Side-chain chemistry in a minibinder for a PAS domain-containing protein

A protein surface that mixes aromatic rings with charged groups poses two problems at once. A binder must cover the rings with nonpolar atoms, yet leave each nearby charge with either water or a suitable partner. The target here, a PAS domain-containing protein from a Gammaproteobacteria bacterium, presented such a surface to a 67-residue minibinder.

Target sequence: MSKAEFNNKNLQILRERAELAMTKKSKSIEERSQLSWEETQRLLHELDVYRVELEMQNEELRKTQEELEEALDKYTDLYDYAPVGYLIVQSYGIISSANITAGIILGESRADLVGTSIQTYIAKQSQDEFYKLRRAVERKAGIQSCEIMMKRKGDASFRSRVDCIAVPGEDGSTACRVAFCGTNPVTF

Starting binder sequence: GKAALRRRIVDLMRQRFGIDPISLQEELDEIENEDLIRRILSLVQNADPQASYFSVMDRIRALVRAN

Predicted complex (target, then binder):
């Protein structure tokens, strides 16, 4: 079934439902008195005007929906598959958002990353340095950066440059948007 | 003395987490209120055994900002 055929079928179903709804109300139409020919023509004109208005509104809604879908697709391509990992880290260290690349770098699915403490993915010797970075982000405008040792699931360590910027957090706190790369993994 | 209290807090954090708390050291050196330093010590001593380093550090910071 083509998209045009599917849309026509849906319009037919909606029309049939609307007609049934009008029929259920029509017992009161006989009570509304008979109309003169002039009144009928005026009402037909008003219905035509409403029909055109509704068609214009429906077209505007359709265009807005298409624009939103296109923006979401573009966002997904640019954010989720960026060559760097992205995380949102709340003030208490919990990851609230992650792109797909962050999951690839850290060896976890995005779903498993969200809700986990970022401490899990930072080597012990770098945890205080990352805390200092978070504090710097709260005090200073702009991007704050450091180089730390991170951990993948399974304890493979790697050095990463981490760039952070302040974003609005949950409950009015300051969260940190973190960008990092999977360069220089601990290998042979 | 205040210096002894600061050292004890830092030593407890090292012992518990195996982390050198350089950022905490810097903050403690700026605090001259001995009662506040004692409250920080109590917070670290009484922290949930399962609490993370970030969690304890955030609680210390919240205590300092409230005073």
């Amino acid at each position: 079934m083509s998209k045009a055929e599917f849309n026509n079928k849906n319009l037919q179903i909606l029309r049939e439902r609307a007609e049934l709804a009008m029929t259920k109300k029509s017992k009161s139409i006989e009570e509304r008195s008979q109309l003169s020919w002039e009144e009928t023509q005026r009402l037909l004109h008003e219905l035509d005007v409403y029909r055109v208005e509704l068609e214009m509104q429906n077209e505007e809604l359709r265009k807005t929906q298409e624009e939103l879908e296109e923006a979401l697709d573009k966002y997904t391509d640019l954010y989720d598959y960026a060559p760097v990992g992205y995380l949102i880290v709340q003030s208490y260290g919990i990851i609230s958002s992650a792109n797909i690349t962050a999951g690839i770098i850290l060896g976890e699915s995005r779903a498993d990353l969200v809700g986990t403490s970022i401490q899990t993915y930072i080597a012990k010797q770098s945890q205080d340095e990352f805390y200092k970075l978070r504090r710097a982000v709260e005090r200073k405008a702009g991007i704050q950066s450091c180089e730390i040792m991170m951990k993948r699931k399974g304890d493979a360590s790697f050095r990463s440059r981490v760039d952070c910027i302040a974003v609005p957090g949950e409950d009015g706190s300051t969260a940190c948007r973190v960008a990092f790369c999977g360069t220089n993994p601990v290998t042979f | 003395g205040k210096a002894a209290l600061r050292r004890r807090i830092v030593d407890l954090m090292r012992q518990r987490f195996g982390i050198d708390p350089i950022s905490l050291q810097e903050e403690l050196d700026e605090i001259e209120n001995e009662d506040l330093i004692r409250r920080i010590l109590s917070l670290v001593q009484n922290a949930d055994p399962q609490a993370s380093y970030f969690s304890v550090m955030d609680r210390i910071r919240a205590l300092v900002r409230a005073n």

All structures, and whether each mutation raised, lowered or preserved binding, were computed rather than measured. Each design was made from and compared with the best so far, called the reference. All mutations were in the binder.

The first design, S23N/F54E, altered helices 2 and 4. The starting binder could not be placed reliably on the target, so neither original residue had assignable contacts. The variant showed poorer predicted binding and also lacked a reliable placement. Trading an aromatic ring for a charge may have removed useful nonpolar surface, but the two mutations were not separated.

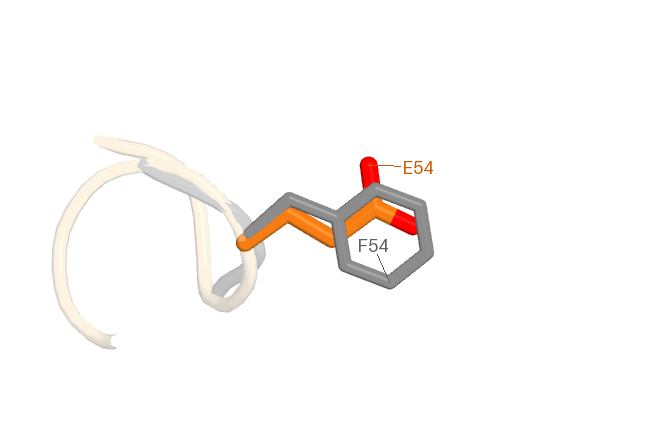
F54E, with the old binder laid onto the new pose and no target residue near enough to draw; close-ups show old side chains gray, new ones orange and target residues blue. Throughout, dashed lines are the polar contacts of just the one model drawn; a bond that most other predictions lack is treated as absent in the text.

P21K replaced a loop proline whose contacts were likewise undefined. As a result, predicted affinity decreased. The binding position remained uncertain, although the loss of proline's rigidity may have loosened the loop.

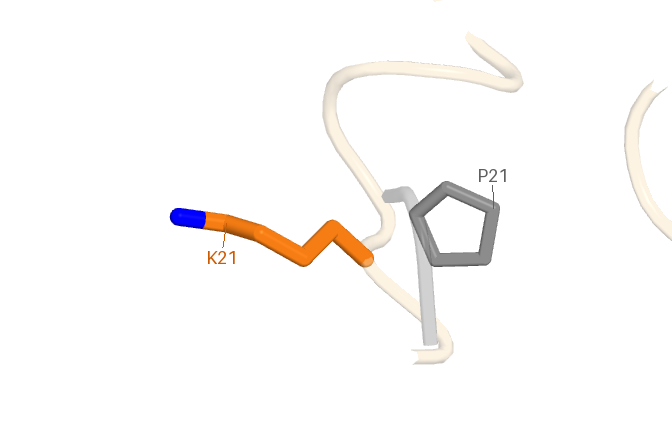
P21K, with the old binder laid onto the new pose and no target residue within drawing range.

F54L put a smaller hydrophobic residue in helix 4, again with no starting contacts to consult. The binding outlook was computed to be negative. No dependable pose emerged, but both substitutions at this position were consistent with a need for the ring.

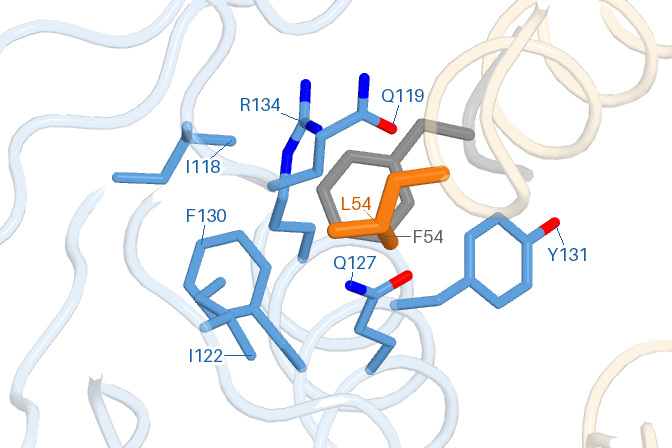
F54L among target residues including I118, I122, F130 and Y131.

G18A/Y53Q changed a loop glycine and a helix 4 tyrosine, neither with defined partners. The prediction amounted to a setback. With the placement still unresolved, contacts offered no explanation.

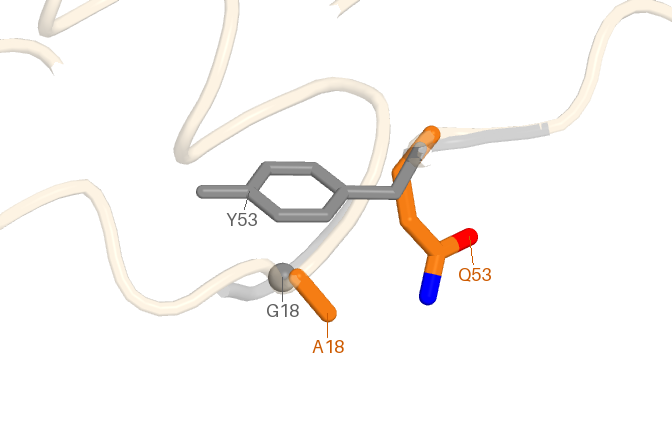
G18A/Y53Q, with the old binder laid onto the new pose and no target residue close enough to show.

I22Y/S55E introduced a ring in helix 2 and an acid in helix 4, where the original contacts were also unknown. This variant showed far better predicted binding and became the reference. The binder now took a well-defined pose, in which Y22 made a backbone hydrogen bond to target D128 and E55 lay against target Y92. Contacts from both helices may have settled its orientation, though neither mutation could be credited alone.

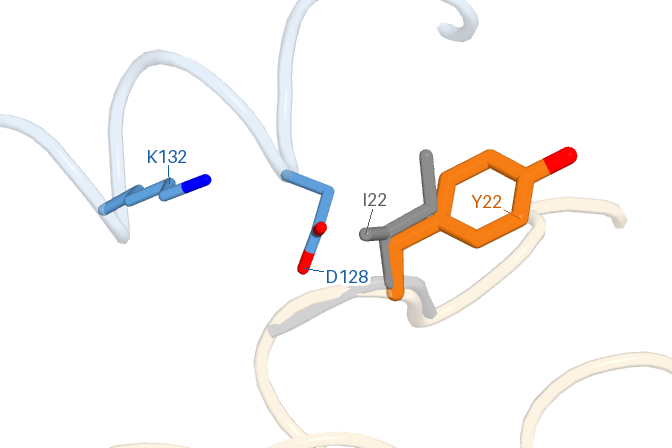
I22Y beside target D128 and K132.

R61F replaced a helix 4 arginine that formed a salt bridge with target E138 but pressed against the similarly charged R135. Predicted affinity increased, and the mutation was kept. F61 rested against target Y131 and R135, while binder D58 gained hydrogen bonds to Y131 and binder F54 gained a backbone hydrogen bond to target Q119. Replacing repulsion with aromatic packing probably outweighed the lost salt bridge and some lost packing by binder Y53 and F54.

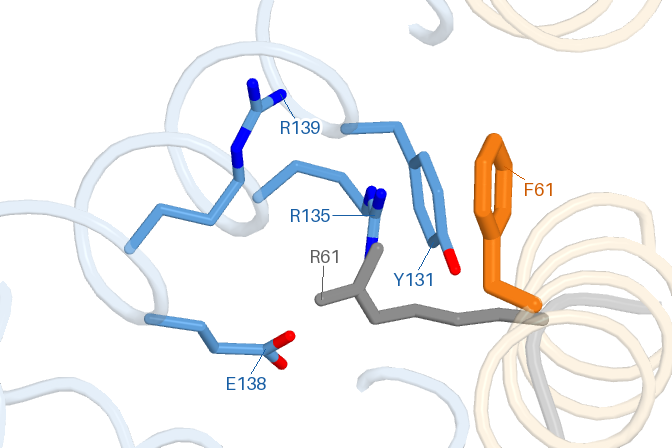
R61F with target Y131, R135, E138 and R139.

S23H/E26Q altered helix 2, where S23 hydrogen-bonded to target D128 and touched K132, and E26 formed a salt bridge with that lysine. The computed outlook was strongly negative, and the binder no longer had a reliable pose. Histidine may have been too bulky for the serine's place, and glutamine lacked the charge that complemented the lysine.

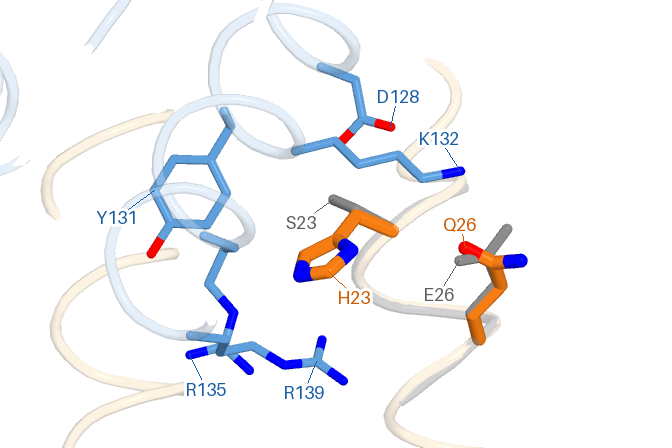
S23H/E26Q laid onto the reference pose, near target D128, Y131 and K132.

E26N/D58M removed two acids. E26 paired with target K132, while D58 in helix 4 lay against target Y92 and Y131, hydrogen-bonded to Y131 and the Y92 backbone, and formed a salt bridge with R134. The prediction was a large setback, with no trustworthy placement. Losing charge pairs on both helices was a plausible cause.

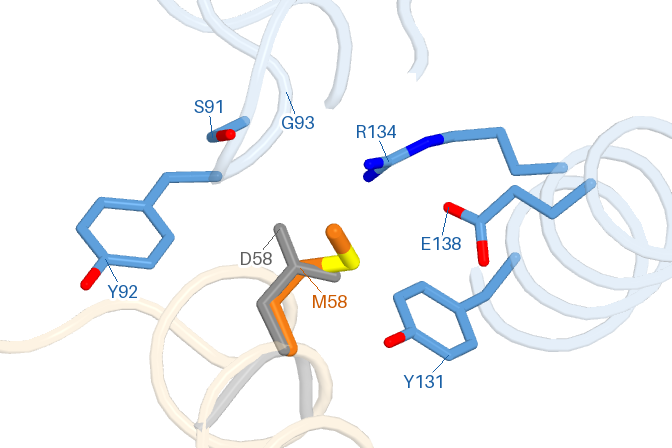
D58M laid onto the reference pose, near target Y92, Y131 and R134.

D20K/R59V changed a loop aspartate that grazed target D128 and a helix 4 arginine that leaned on target Y92. The variant showed essentially unchanged predicted binding and was not adopted. K20 still only brushed D128, V59 had no persistent partner, and binder F54 lost contact with target I118. Both mutated positions therefore appeared peripheral.

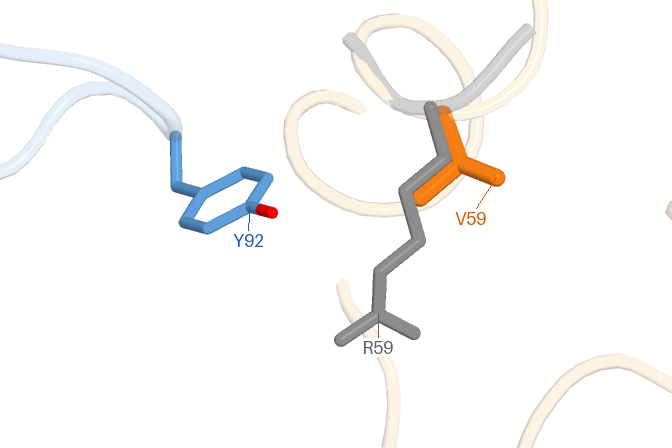
R59V beside target Y92.

D58P changed only the aspartate that engaged target Y92, Y131 and R134. Predicted affinity fell sharply, and the pose became uncertain. Proline can distort a helix, but like the earlier methionine it also lacks a carboxylate, suggesting that the aspartate's polar network mattered in both cases.

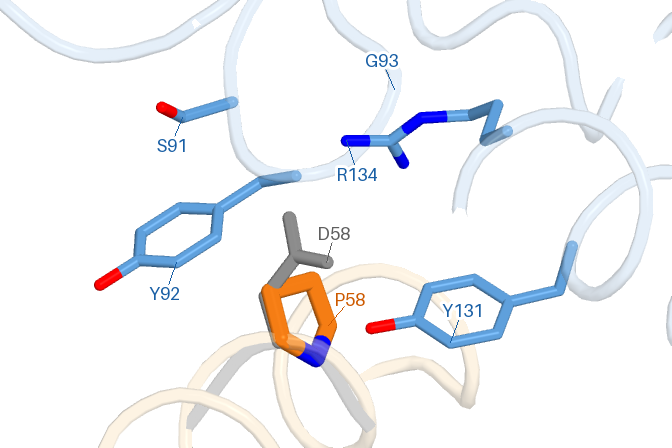
D58P laid onto the reference pose, near target Y92, Y131 and R134.

Y53S shortened a helix 4 residue that both lay against and hydrogen-bonded to target D128. The modelled outlook was strongly unfavorable. S53 bonded to target Q119 instead, while binder I19 and S23 lost their packing against target K124 and K132, respectively. A hydroxyl alone was apparently no substitute for the reach and bulk of tyrosine.

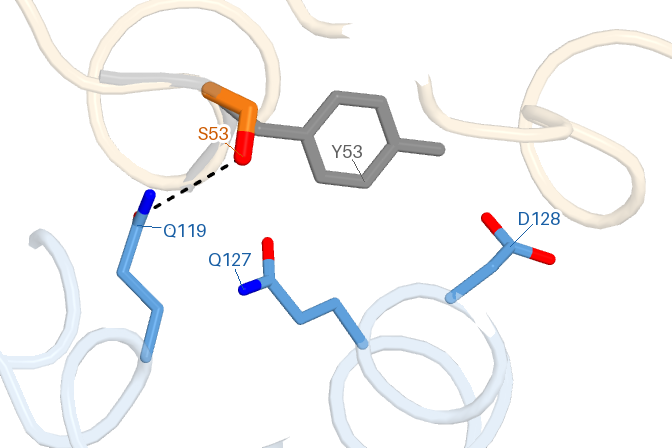
Y53S with target Q119, Q127 and D128.

M57Y replaced a helix 4 methionine that rested on target Y131 and made a backbone hydrogen bond to it. The computed result was a major setback. Y57 still touched Y131, but that hydrogen bond disappeared, as did the contacts of binder S23 and E26 with target K132. Binder F54 also exchanged target Y92 for G93 and I122, suggesting that the rigid ring had shifted the interface.

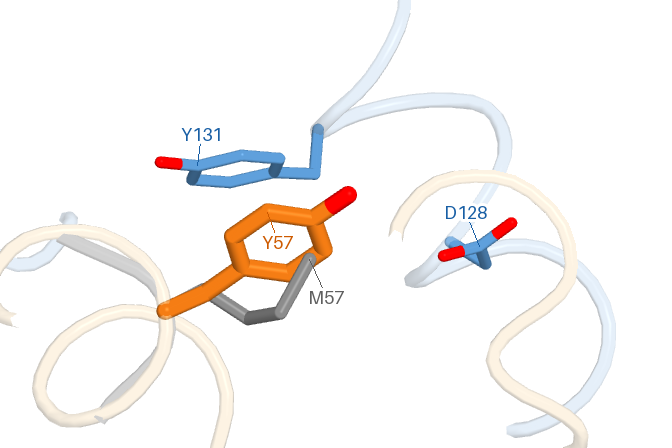
M57Y with target D128 and Y131.

M57V put a smaller, branched residue in place of the same methionine against target Y131. This variant showed far poorer predicted binding. Valine kept the packing but lost the hydrogen bond, and binder E26, Y53 and F54 lost contacts with target K132, D128 and Y92, respectively. Excess bulk could not explain both substitutions, so methionine's particular length and flexibility probably mattered.

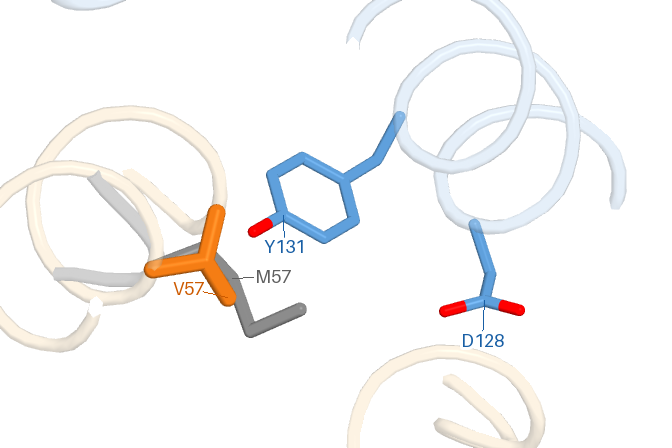
M57V with target D128 and Y131.

E55A/R59M removed the charges of two helix 4 residues that touched target Y92. Predicted affinity roughly held, and the reference stayed as it was. A55 still met Y92, whereas M59 scarcely reached it. The contact at position 55 thus seemed not to require an acid.

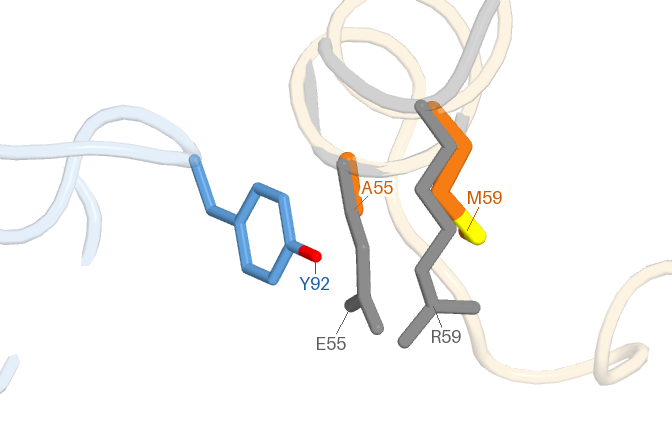
E55A/R59M beside target Y92.

Y22I restored the starting residue in helix 2, where tyrosine made a backbone hydrogen bond to target D128. The computed outlook was positive, and this design became the reference. I22 kept the same bond, which needs no particular side chain. The ring was dispensable in this background, although the contacts did not explain the preference for isoleucine.

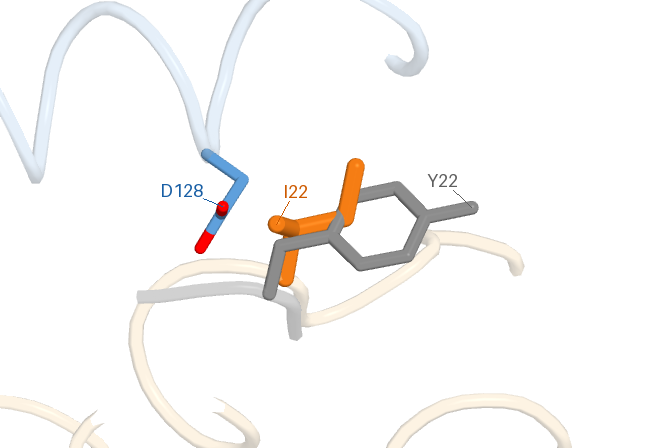
Y22I beside target D128.

S52G/R65D changed a loop serine that skimmed target Y92 and Q119, and a helix 4 arginine that paired with target E138 but sat near R135. The prediction was an improvement, and both mutations were carried forward. D65 formed a salt bridge with R135, G52 only grazed Q119, and binder F54 gained contact with target I122. Turning repulsion into attraction was the likeliest explanation, but a contribution from glycine could not be excluded.

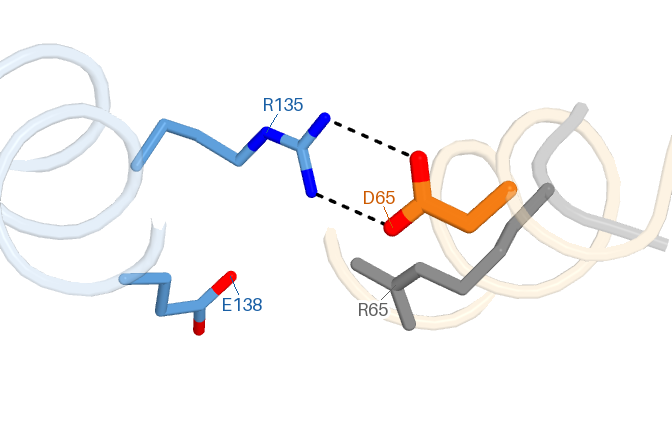
R65D with target R135 and E138.

F61R returned arginine to the position where phenylalanine covered target Y131 and R135. The variant showed poorer predicted binding. R61 again brought a positive charge near R135, binder D58 lost its hydrogen bonds to Y131, and binder E26 lost its salt bridge to target K132. This reversal supported the inference that the ring both avoided repulsion and steadied nearby polar contacts.

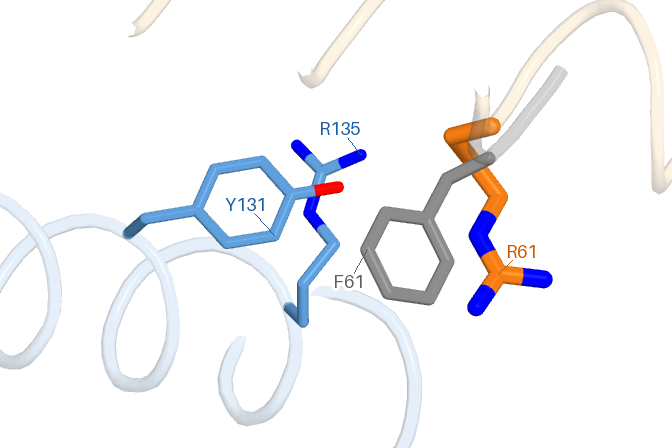
F61R with target Y131 and R135.

M57W placed the largest aromatic side chain where methionine packed against target Y131 and made a backbone hydrogen bond to it. Predicted affinity decreased greatly. W57 touched Y131 without that bond, and a new salt bridge between binder E27 and target R139 did not compensate. As with tyrosine and valine, shape appeared to matter more than hydrophobicity alone.

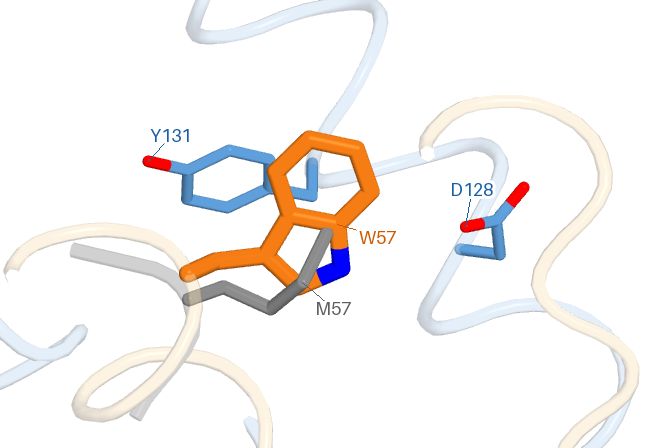
M57W with target D128 and Y131.

The best design overall was S52G/S55E/R61F/R65D, which was predicted to bind far better than the start and had a confidently modelled interface.

Final binder sequence: GKAALRRRIVDLMRQRFGIDPISLQEELDEIENEDLIRRILSLVQNADPQAGYFEVMDRIFALVDAN

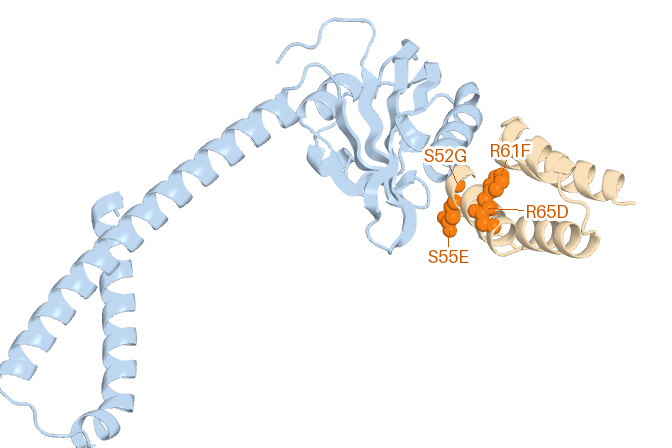
The final complex, with the target pale blue, the binder pale orange and side chains that differ from the start as orange spheres.

Taken together, the predictions favored an interface carried mainly by binder helix 4. They favored tyrosine at 53 against target Q127 and D128, phenylalanine at 54 among target Y92, I118, I122, F130 and Y131, and flexible methionine at 57 against Y131. Aspartate at 58 linked target Y92, Y131 and R134. Near target R135, the preferred binder residues were phenylalanine at 61 and, less certainly, aspartate at 65. Helix 2 supplied a second attachment, with a small hydrogen-bonding serine at 23 for target D128 and glutamate at 26 for target K132. Binder positions 20, 55 and 59 tolerated the paired substitutions tried in the established interface. The predictions disfavored positive charge beside target R135, loss of the rings at 53 and 54, aromatic or branched replacements at 57, and removal of the acids facing target K132 and R134.